Designing a minibinder against tRNA pseudouridine synthase B

The surface covered by the binder is a stretch of beta strands, bordered by loops and helical turns, on tRNA pseudouridine synthase B from Eubacteriales. The binder has 66 residues and two helices. Every structure and effect described here is a computed prediction, and none rests on a binding measurement.

Target sequence: MNGVFNILKPPAMTSSDVVSHLRRILAEKRIGHTGTLDPGAAGVLPVCVGRATKIADYIMRGDKEYIAEITFGAATDTLDSYGTLTQECSCKVDKEALARVVPQFIGKLSQTPPMYSAVKHNGKKLYELARRGITVEKPPREVSVYEIEILEGECNRFLLRIACSKGTYIRTLCADIGVALSCCAYTSFLLRTKTCGYEVQNSYTLAEIEELAEGGEAERAMLPMEDALGFMQQICCPGHLFRFLTTGRPIDLTKTDIRIEPDTEYAVYCRNELIGIGKKAGNTLKIVSTLKLLGDTSSGTVNAK

Starting binder: MRREREELEKMERQLRGVLDRFERHVRRSKSGDLEEYLEILEYVAERFIEWYEAQERKAWRRRRRR

A model of the two together, with the target as the first chain:
């Protein structure tokens, strides 16, 4: 099976736990997720199966949306409600004070990855080091926050909708908003509602996938790989190139009307099928990630010539 | 396990608290724009309750299969 499951990750499971669970219930080894969610967070976690694991990195790069609660008056070591209290302050933040600060956090931002994260240092993840009491400060990373909307708030707690780029740490964003208001803050609730166009209202729980799998119907919940590549420019190759494309042969662009830019990746279609991801290599189009193989036939029959 | 169950219960309480506060806000404001976010939160809460109940059914069945 080749495709993407839009999984609703429950709290108390890691993203890796979700993948391990799916490997068991689907009896499938080629499974990977597309972007770590914190164990305490919930929300959309697209999971790639089979050949779709080749596009996991593209999904991981996609834009995100969250609903988060920011709570002022305390800080924790994890920057969320699951950590240990490190600071308290007697601040009163109303909606108007928050609204005045929010625009400072829209646009390109510099963030230092939190210590309780999957970011690596010398081959080890930061959260593994943090659990051992070891602290490492990583250099800041640039992220983009497109929108922050204050949905509601009372008593130093505010619900935010946040649209942002890959690599944005909502926990860090909330803590930094606290600093800007001369207060401490942490993320008291976090839900990823969208990633790379996958939406939470269209997701499946693990229990639902398990039920479908027991009935031999798991593929009913599986989405095509094309859905994940909608951000990518497309090229449609003439049908006679199908065997060249599906066998990995470079296409001589000087003999075609195909125009592509250097250093740009394209979703390559032929005969209304997604063949793979292609790039310009000199005067050729080369498939760099093959998503469709020649000769898939029913019941495992031999290849067509 | 007991730790996983405690984390789920904490998340359920947090989500329920957020839903209750936000529902009151949406009803007072009468804003149609906010209703979509309330529906998303309600949807997610329902799915977590279903997931939690499924985990408890699995644990109960394991205890009976001795």
């Amino acid at each position: 099976m080749n495709g993407v499951f839009n999984i609703l990750k429950p709290p108390a499971m890691t993203s890796s736990d979700v993948v391990s669970h799916l490997r068991r219930i689907l009896a499938e080894k080629r499974i990977g997720h597309t972007g770590t969610l914190d164990p305490g967070a919930a929300g959309v976690l697209p999971v790639c199966v089979g050949r779709a694991t080749k596009i996991a990195d593209y999904i991981m790069r996609g834009d995100k949306e969250y609903i988060a609660e920011i709570t002022f008056g305390a800080a924790t070591d994890t920057l969320d409600s699951y950590g240990t209290l490190t600071q308290e302050c007697s601040c009163k933040v109303d909606k108007e004070a928050l609204a005045r600060v929010v625009p400072q956090f829209i646009g390109k931002l510099s963030q230092t990855p939190p210590m309780y994260s999957a970011v690596k240092h010398n081959g080890k993840k930061l959260y593994e080091l943090a659990r051992r009491g070891i602290t490492v400060e990583k250099p800041p990373r640039e992220v983009s926050v497109y929108e922050i909307e204050i949905l509601e708030g009372e008593c130093n707690r505010f619900l935010l909708r946040i649209a942002c780029s890959k690599g944005t740490y909502i926990r860090t964003l909330c803590a930094d908003i606290g600093v800007a208001l001369s207060c401490c803050a942490y993320t008291s609730f976090l839900l990823r509602t969208k990633t790379c166009g996958y939406e939470v209202q269209n997701s499946y729980t693990l229990a639902e996938i398990e039920e479908l799998a027991e009935g031999g119907e798991a593929e009913r919940a599986m989405l095509p790989m094309e859905d994940a590549l909608g951000f990518m420019q497309q090229i449609c190759c003439p049908g006679h190139l199908f065997r060249f494309l599906t066998t990995g042969r470079p296409i001589d662009l000087t003999k075609t009307d195909i125009r592509i830019e250097p250093d740009t990746e394209y979703a390559v279609y032929c005969r209304n099928e997604l063949i793979g991801i292609g790039k310009k290599a000199g005067n050729t189009l080369k498939i760099v990630s093959t998503l469709k193989l020649l000769g898939d036939t029913s019941s495992g029959t031999v290849n067509a010539k | 396990m007991r730790r996983e169950r405690e984390e789920l219960e904490k998340m359920e309480r947090q989500l329920r608290g957020v839903l209750d506060r936000f529902e009151r806000h949406v009803r007072r404001s009468k804003s149609g724009d906010l209703e979509e976010y309330l529906e998303i939160l309600e949807y997610v809460a329902e799915r977590f309750i279903e997931w939690y109940e499924a985990q408890e059914r699995k644990a109960w069945r394991r205890r009976r299969r001795r």

Each round applies one or more swaps to the current lead, meaning the best design so far, and is judged against it.

1. The first swap, V44L, lengthens a nonpolar side chain in helix 2. The starting binder cannot be placed reliably on the target, so its Val44 has no assignable partners. The swap is predicted to be damaging and is dropped. The variant's placement is also uncertain, leaving no contacts to explain the result.

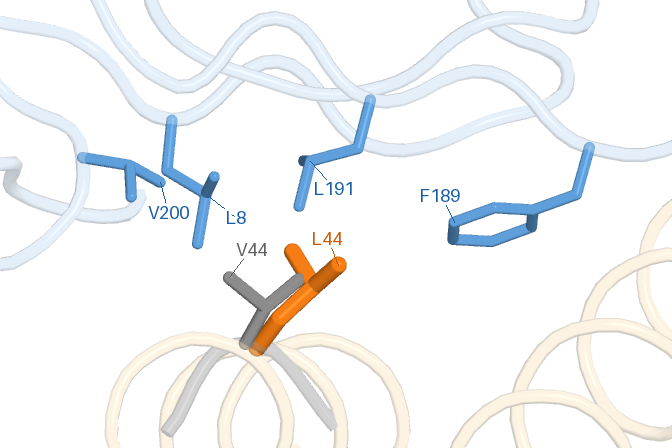
V44L near target Leu8, Phe189, Leu191 and Val200, with the old side chain gray, the new one orange and target residues blue. The close-ups each come from a single predicted structure, whose polar contacts are dashed; the text goes by what most predictions agree on, which may be fewer bonds.

2. K10A removes a positive charge from helix 1, while L41D and Y43R add charges to helix 2. None of the old residues has a defined contact. The set is expected to reduce affinity and is discarded. No clear binding mode appears. Aspartate is costly to bury and a poor helix former, which may contribute.

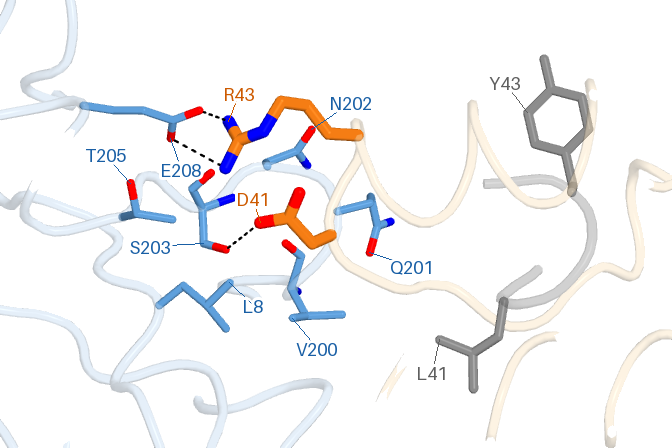
Y43R and L41D, with the old binder overlaid on the new pose, near target Leu8, Val200, Gln201 and Glu208.

3. V18R and F22W enlarge two side chains in helix 1, and K58S shortens one in helix 2, again at positions without known partners. Together they are predicted to be damaging, so the start remains the current lead. The binder still has no settled position, and blame cannot be assigned.

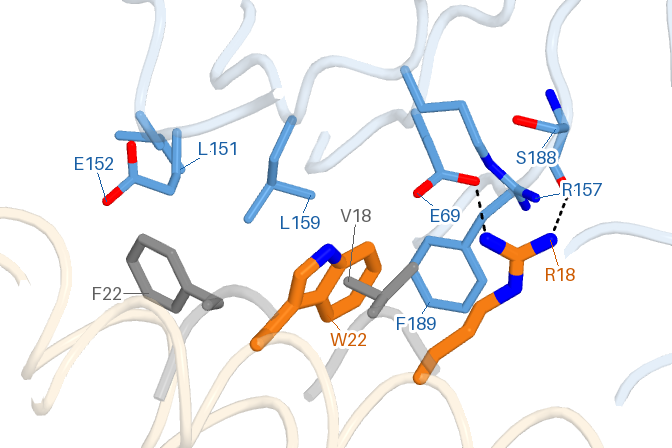
V18R and F22W near target Glu69, Leu151, Leu159 and Phe189.

4. Q14E turns an amide into an acid, and R21K exchanges one positive group for another, both in helix 1 of the still unplaced binder. The pair is expected to reduce affinity and is not kept. Without a dependable model of the complex, the cause stays open.

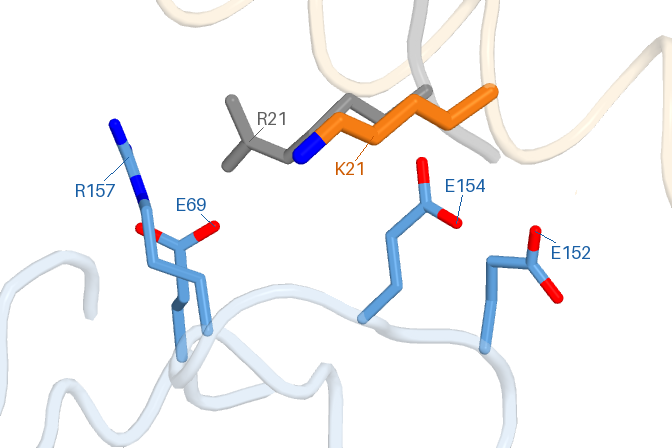
R21K near target Glu69, Glu152, Glu154 and Arg157.

5. F22A strips an aromatic ring from helix 1, and R47L removes a charge from helix 2. What the old residues touch is unresolved. This combination is predicted to be damaging and is set aside, again with no trustworthy contacts to interpret.

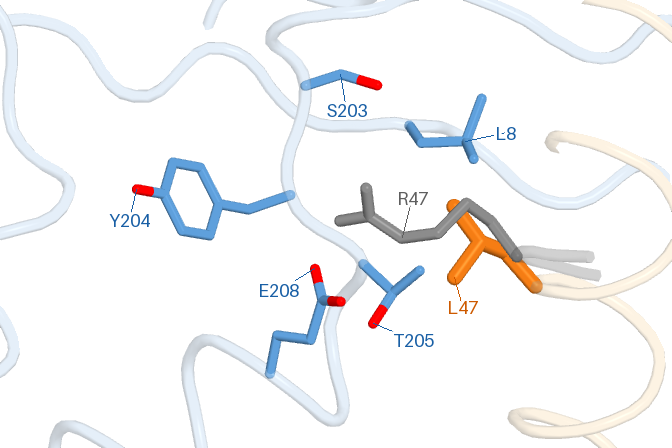
R47L near target Leu8, Ser203, Thr205 and Glu208.

6. L15H replaces a helix 1 leucine of unknown contacts with a flat, partly polar ring. This single swap is expected to enhance affinity greatly, and the variant becomes the current lead. The binder now adopts a defined position, with its His15 resting against target Phe189. Ring packing may help, and a more polar side chain may discourage competing orientations, though both explanations are inferences.

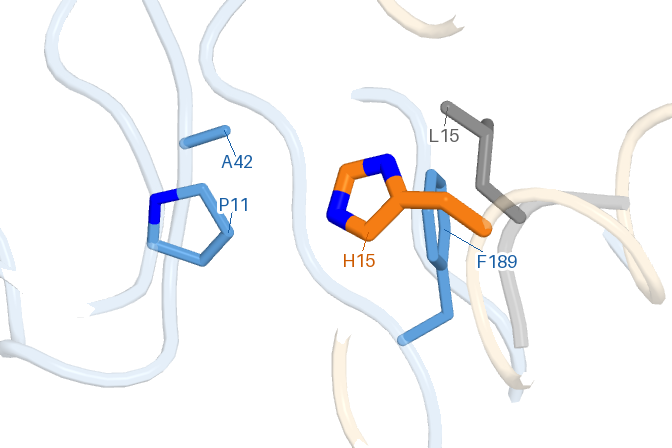
L15H near target Pro11, Ala42 and Phe189.

7. M11F and H25E both alter helix 1. Binder Met11 lies against target Pro11, Ala12 and Tyr82, while binder His25 hydrogen bonds to the backbone of target Leu151 and touches Glu152. The pair is predicted to be severely damaging and is dropped. The binder loses its defined position. A stiffer side chain among the loops or an acid beside target Glu152 could matter in this design, but the two are not separated.

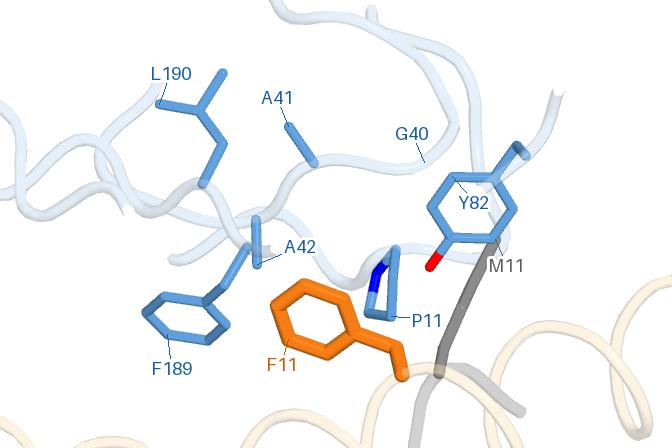
M11F near target Pro11, Ala42, Tyr82 and Phe189.

8. L41F and V44T change the middle of helix 2, where binder Leu41 meets target Ile67 and Phe189, and binder Val44 meets target Leu191. They are expected to reduce affinity sharply, and the current lead stands. Both new residues keep those partners, with Phe41 adding target Leu159 and Thr44 adding target Leu8. Elsewhere, binder Glu50 approaches the like charge of target Glu208, and binder Lys58 gains a salt bridge to target Glu210. Added contacts need not mean a better fit: the ring may crowd the strands, or the hydroxyl may be poorly suited to its leucine neighbours.

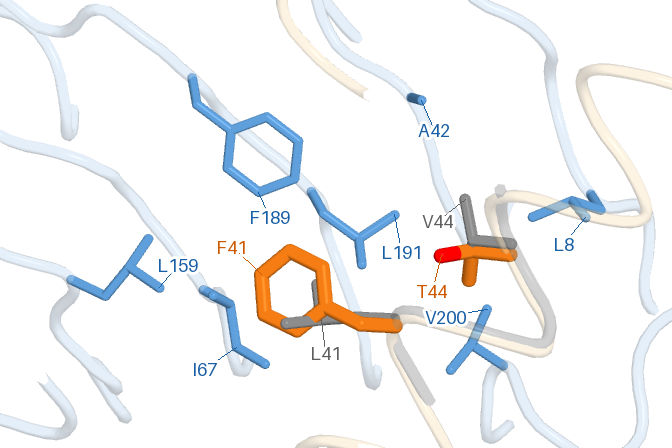
L41F and V44T near target Leu8, Ile67, Leu159, Phe189 and Leu191.

9. L8Y and R28Y put tyrosines toward opposite ends of helix 1. Binder Leu8 sits against target Ala12, and binder Arg28 only grazes target Glu154. The change is predicted to be highly damaging and is discarded. The binder can no longer be placed with confidence. A bulky ring may not fit beside the target loop, but there are no new contacts to confirm this.

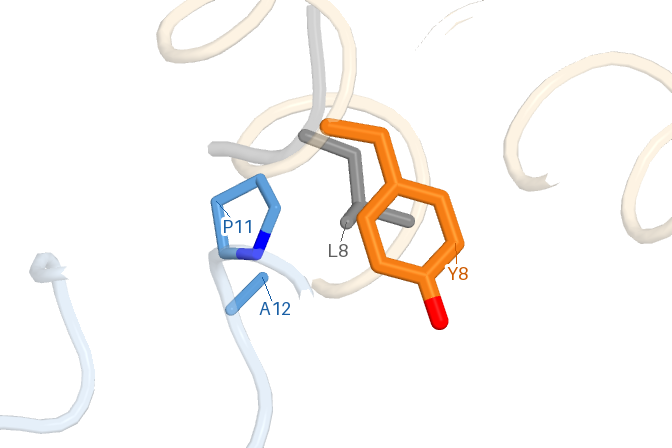
L8Y near target Pro11 and Ala12.

10. This round combines M11F, V18I and W51Q. In helix 1, Met11 touches target Pro11, Ala12 and Tyr82, and Val18 touches target Leu159 and Phe189. In helix 2, Trp51 covers target Pro10, Ala12 and Met13. The trio is predicted to be advantageous and is carried forward. Binder Phe11 nestles against target Pro11, Ala42 and Phe189, and binder Ile18 adds target Glu69 to the valine's partners. Binder Gln51 lies by target Thr205 and Ala207 and hydrogen bonds to the backbone of Leu206. Other contacts shift too: binder Leu34 reaches target Leu151, while binder Gln14 loses its hydrogen bond to target Tyr82. Fuller packing around target Phe189 and the new backbone bond plausibly help. Since M11F was also part of the setback in round 7, its value seems to depend on its companions.

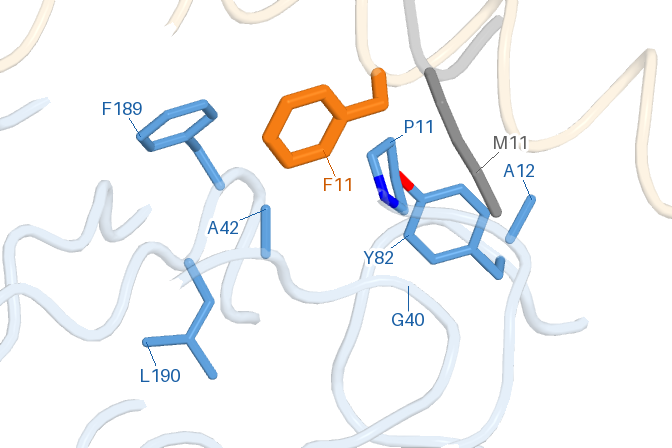
M11F near target Pro11, Ala12, Ala42, Tyr82 and Phe189.

11. V44A and R47K trim two side chains in helix 2. Binder Val44 touches target Leu191 and Val200. Binder Arg47 leans on target Leu8, hydrogen bonds to the Ser203 backbone and forms a salt bridge with Glu208. The swaps are expected to enhance affinity, and both enter the current lead. Ala44 still meets target Leu191, while Lys47 gives up the backbone bond, retains target Leu8 and the salt bridge, and adds target Thr205. Binder Ile40 now reaches target Thr193 and Val200, and binder Tyr43 also meets that valine. Smaller side chains may let the helix settle closer, which would be consistent with the poorer results for designs carrying leucine or threonine at position 44.

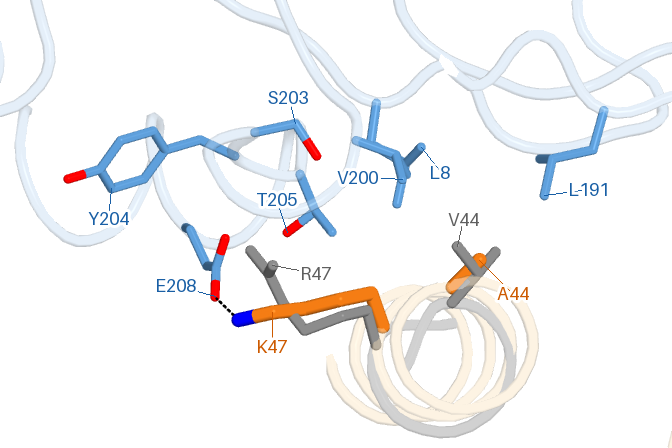
R47K and V44A near target Leu8, Leu191, Val200, Thr205 and Glu208.

12. Next come F22L, L34K and F48L. In helix 1, Phe22 covers target Leu151, Glu152 and Leu159. In helix 2, Leu34 touches target Leu151, and Phe48 sits among target Leu8, Pro10, Pro11, Ala42 and Leu191. These swaps are predicted to be strongly damaging, and none is kept. Leu22 touches target Phe189 instead of its former partners, Lys34 scarcely reaches target Leu151, and Leu48 retains only target Leu8 and Pro10. Hydrogen bonds from binder Gln14 and His25 also disappear. Thinner nonpolar packing across both helices is the likely cause, though each swap's share is unknown.

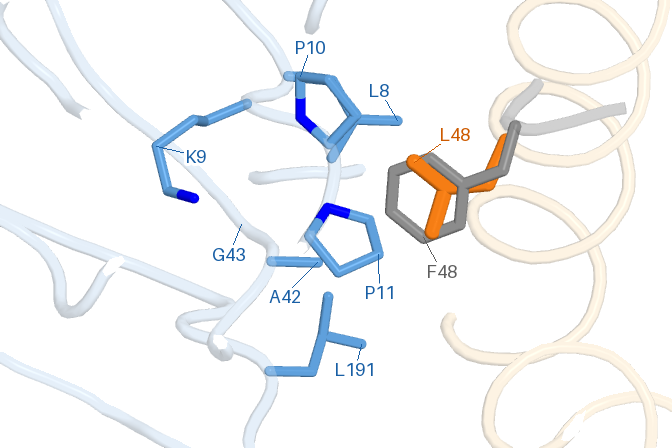
F48L near target Leu8, Pro10, Pro11, Ala42 and Leu191.

13. H25E and Q55E add an acid to each helix. Binder His25 bonds to the backbone of target Leu151 and touches Glu152, whereas binder Gln55 has no consistent partner. The pair is predicted to be tolerated, with no clear gain, so the current lead is unchanged. Glu25 stays against target Glu152 without the hydrogen bond, and Glu55 lies near target Glu210. These unfavourable-looking contacts do not explain the neutral result. It does suggest that glutamate at position 25, also present in round 7, is not harmful in every setting.

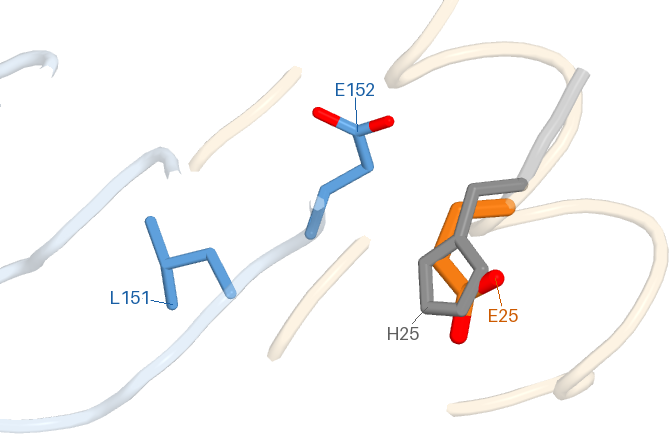
H25E near target Leu151 and Glu152.

14. E4Q neutralises a residue early in helix 1 that sits near the like charge of target Asp17. Affinity is expected to stay about the same, and the swap is not adopted. Binder Gln4 touches target Ala12 and hydrogen bonds to its backbone. At the rim of the interface, water may screen the original repulsion and compete with the new bond.

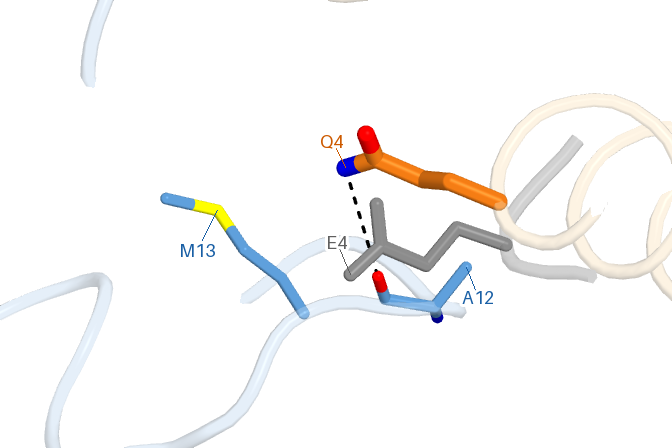
E4Q near target Ala12 and Met13.

The best design is the one from round 11, carrying M11F, L15H, V18I, V44A, R47K and W51Q. It is predicted to be far better than the start, and its interface is modelled with confidence.

Final binder: MRREREELEKFERQHRGILDRFERHVRRSKSGDLEEYLEILEYAAEKFIEQYEAQERKAWRRRRRR

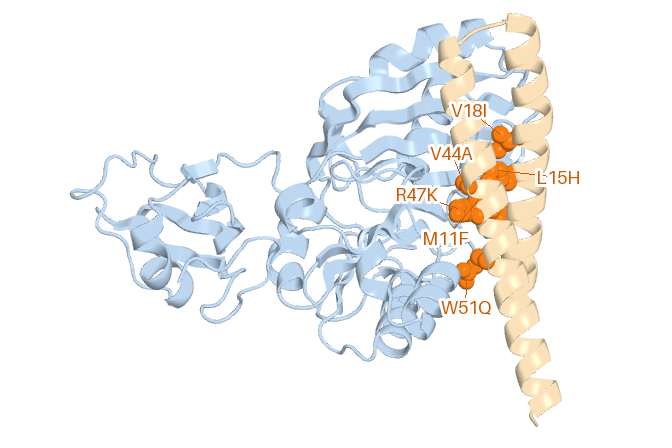
The whole final complex, with the target pale blue, the binder pale orange and the side chains that differ from the start as orange spheres.

The predictions favor a binder that surrounds target Phe189 and its nonpolar neighbours with closely fitted side chains. Histidine at binder position 15 has the clearest support, being the only gain traced to a single swap. Binder Phe11, Ile18 and Leu41 complete that core, while binder Phe22 covers target Leu151 and Leu159, and binder Phe48 fills the space by target Leu8, Pro10 and Leu191. Along helix 2, the favored pattern is a small residue at 44, a lysine at 47 paired with target Glu208, and a glutamine at 51 bonded to the target backbone, although these arrive in groups.

The predictions argue against combining extra bulk at binder position 41 with polarity at 44, shrinking the rings at 22 and 48 while charging 34, and placing tyrosines at both 8 and 28. Binder positions 4, 25 and 55 appear more forgiving in the final design, where the polar swaps tried bring no predicted gain.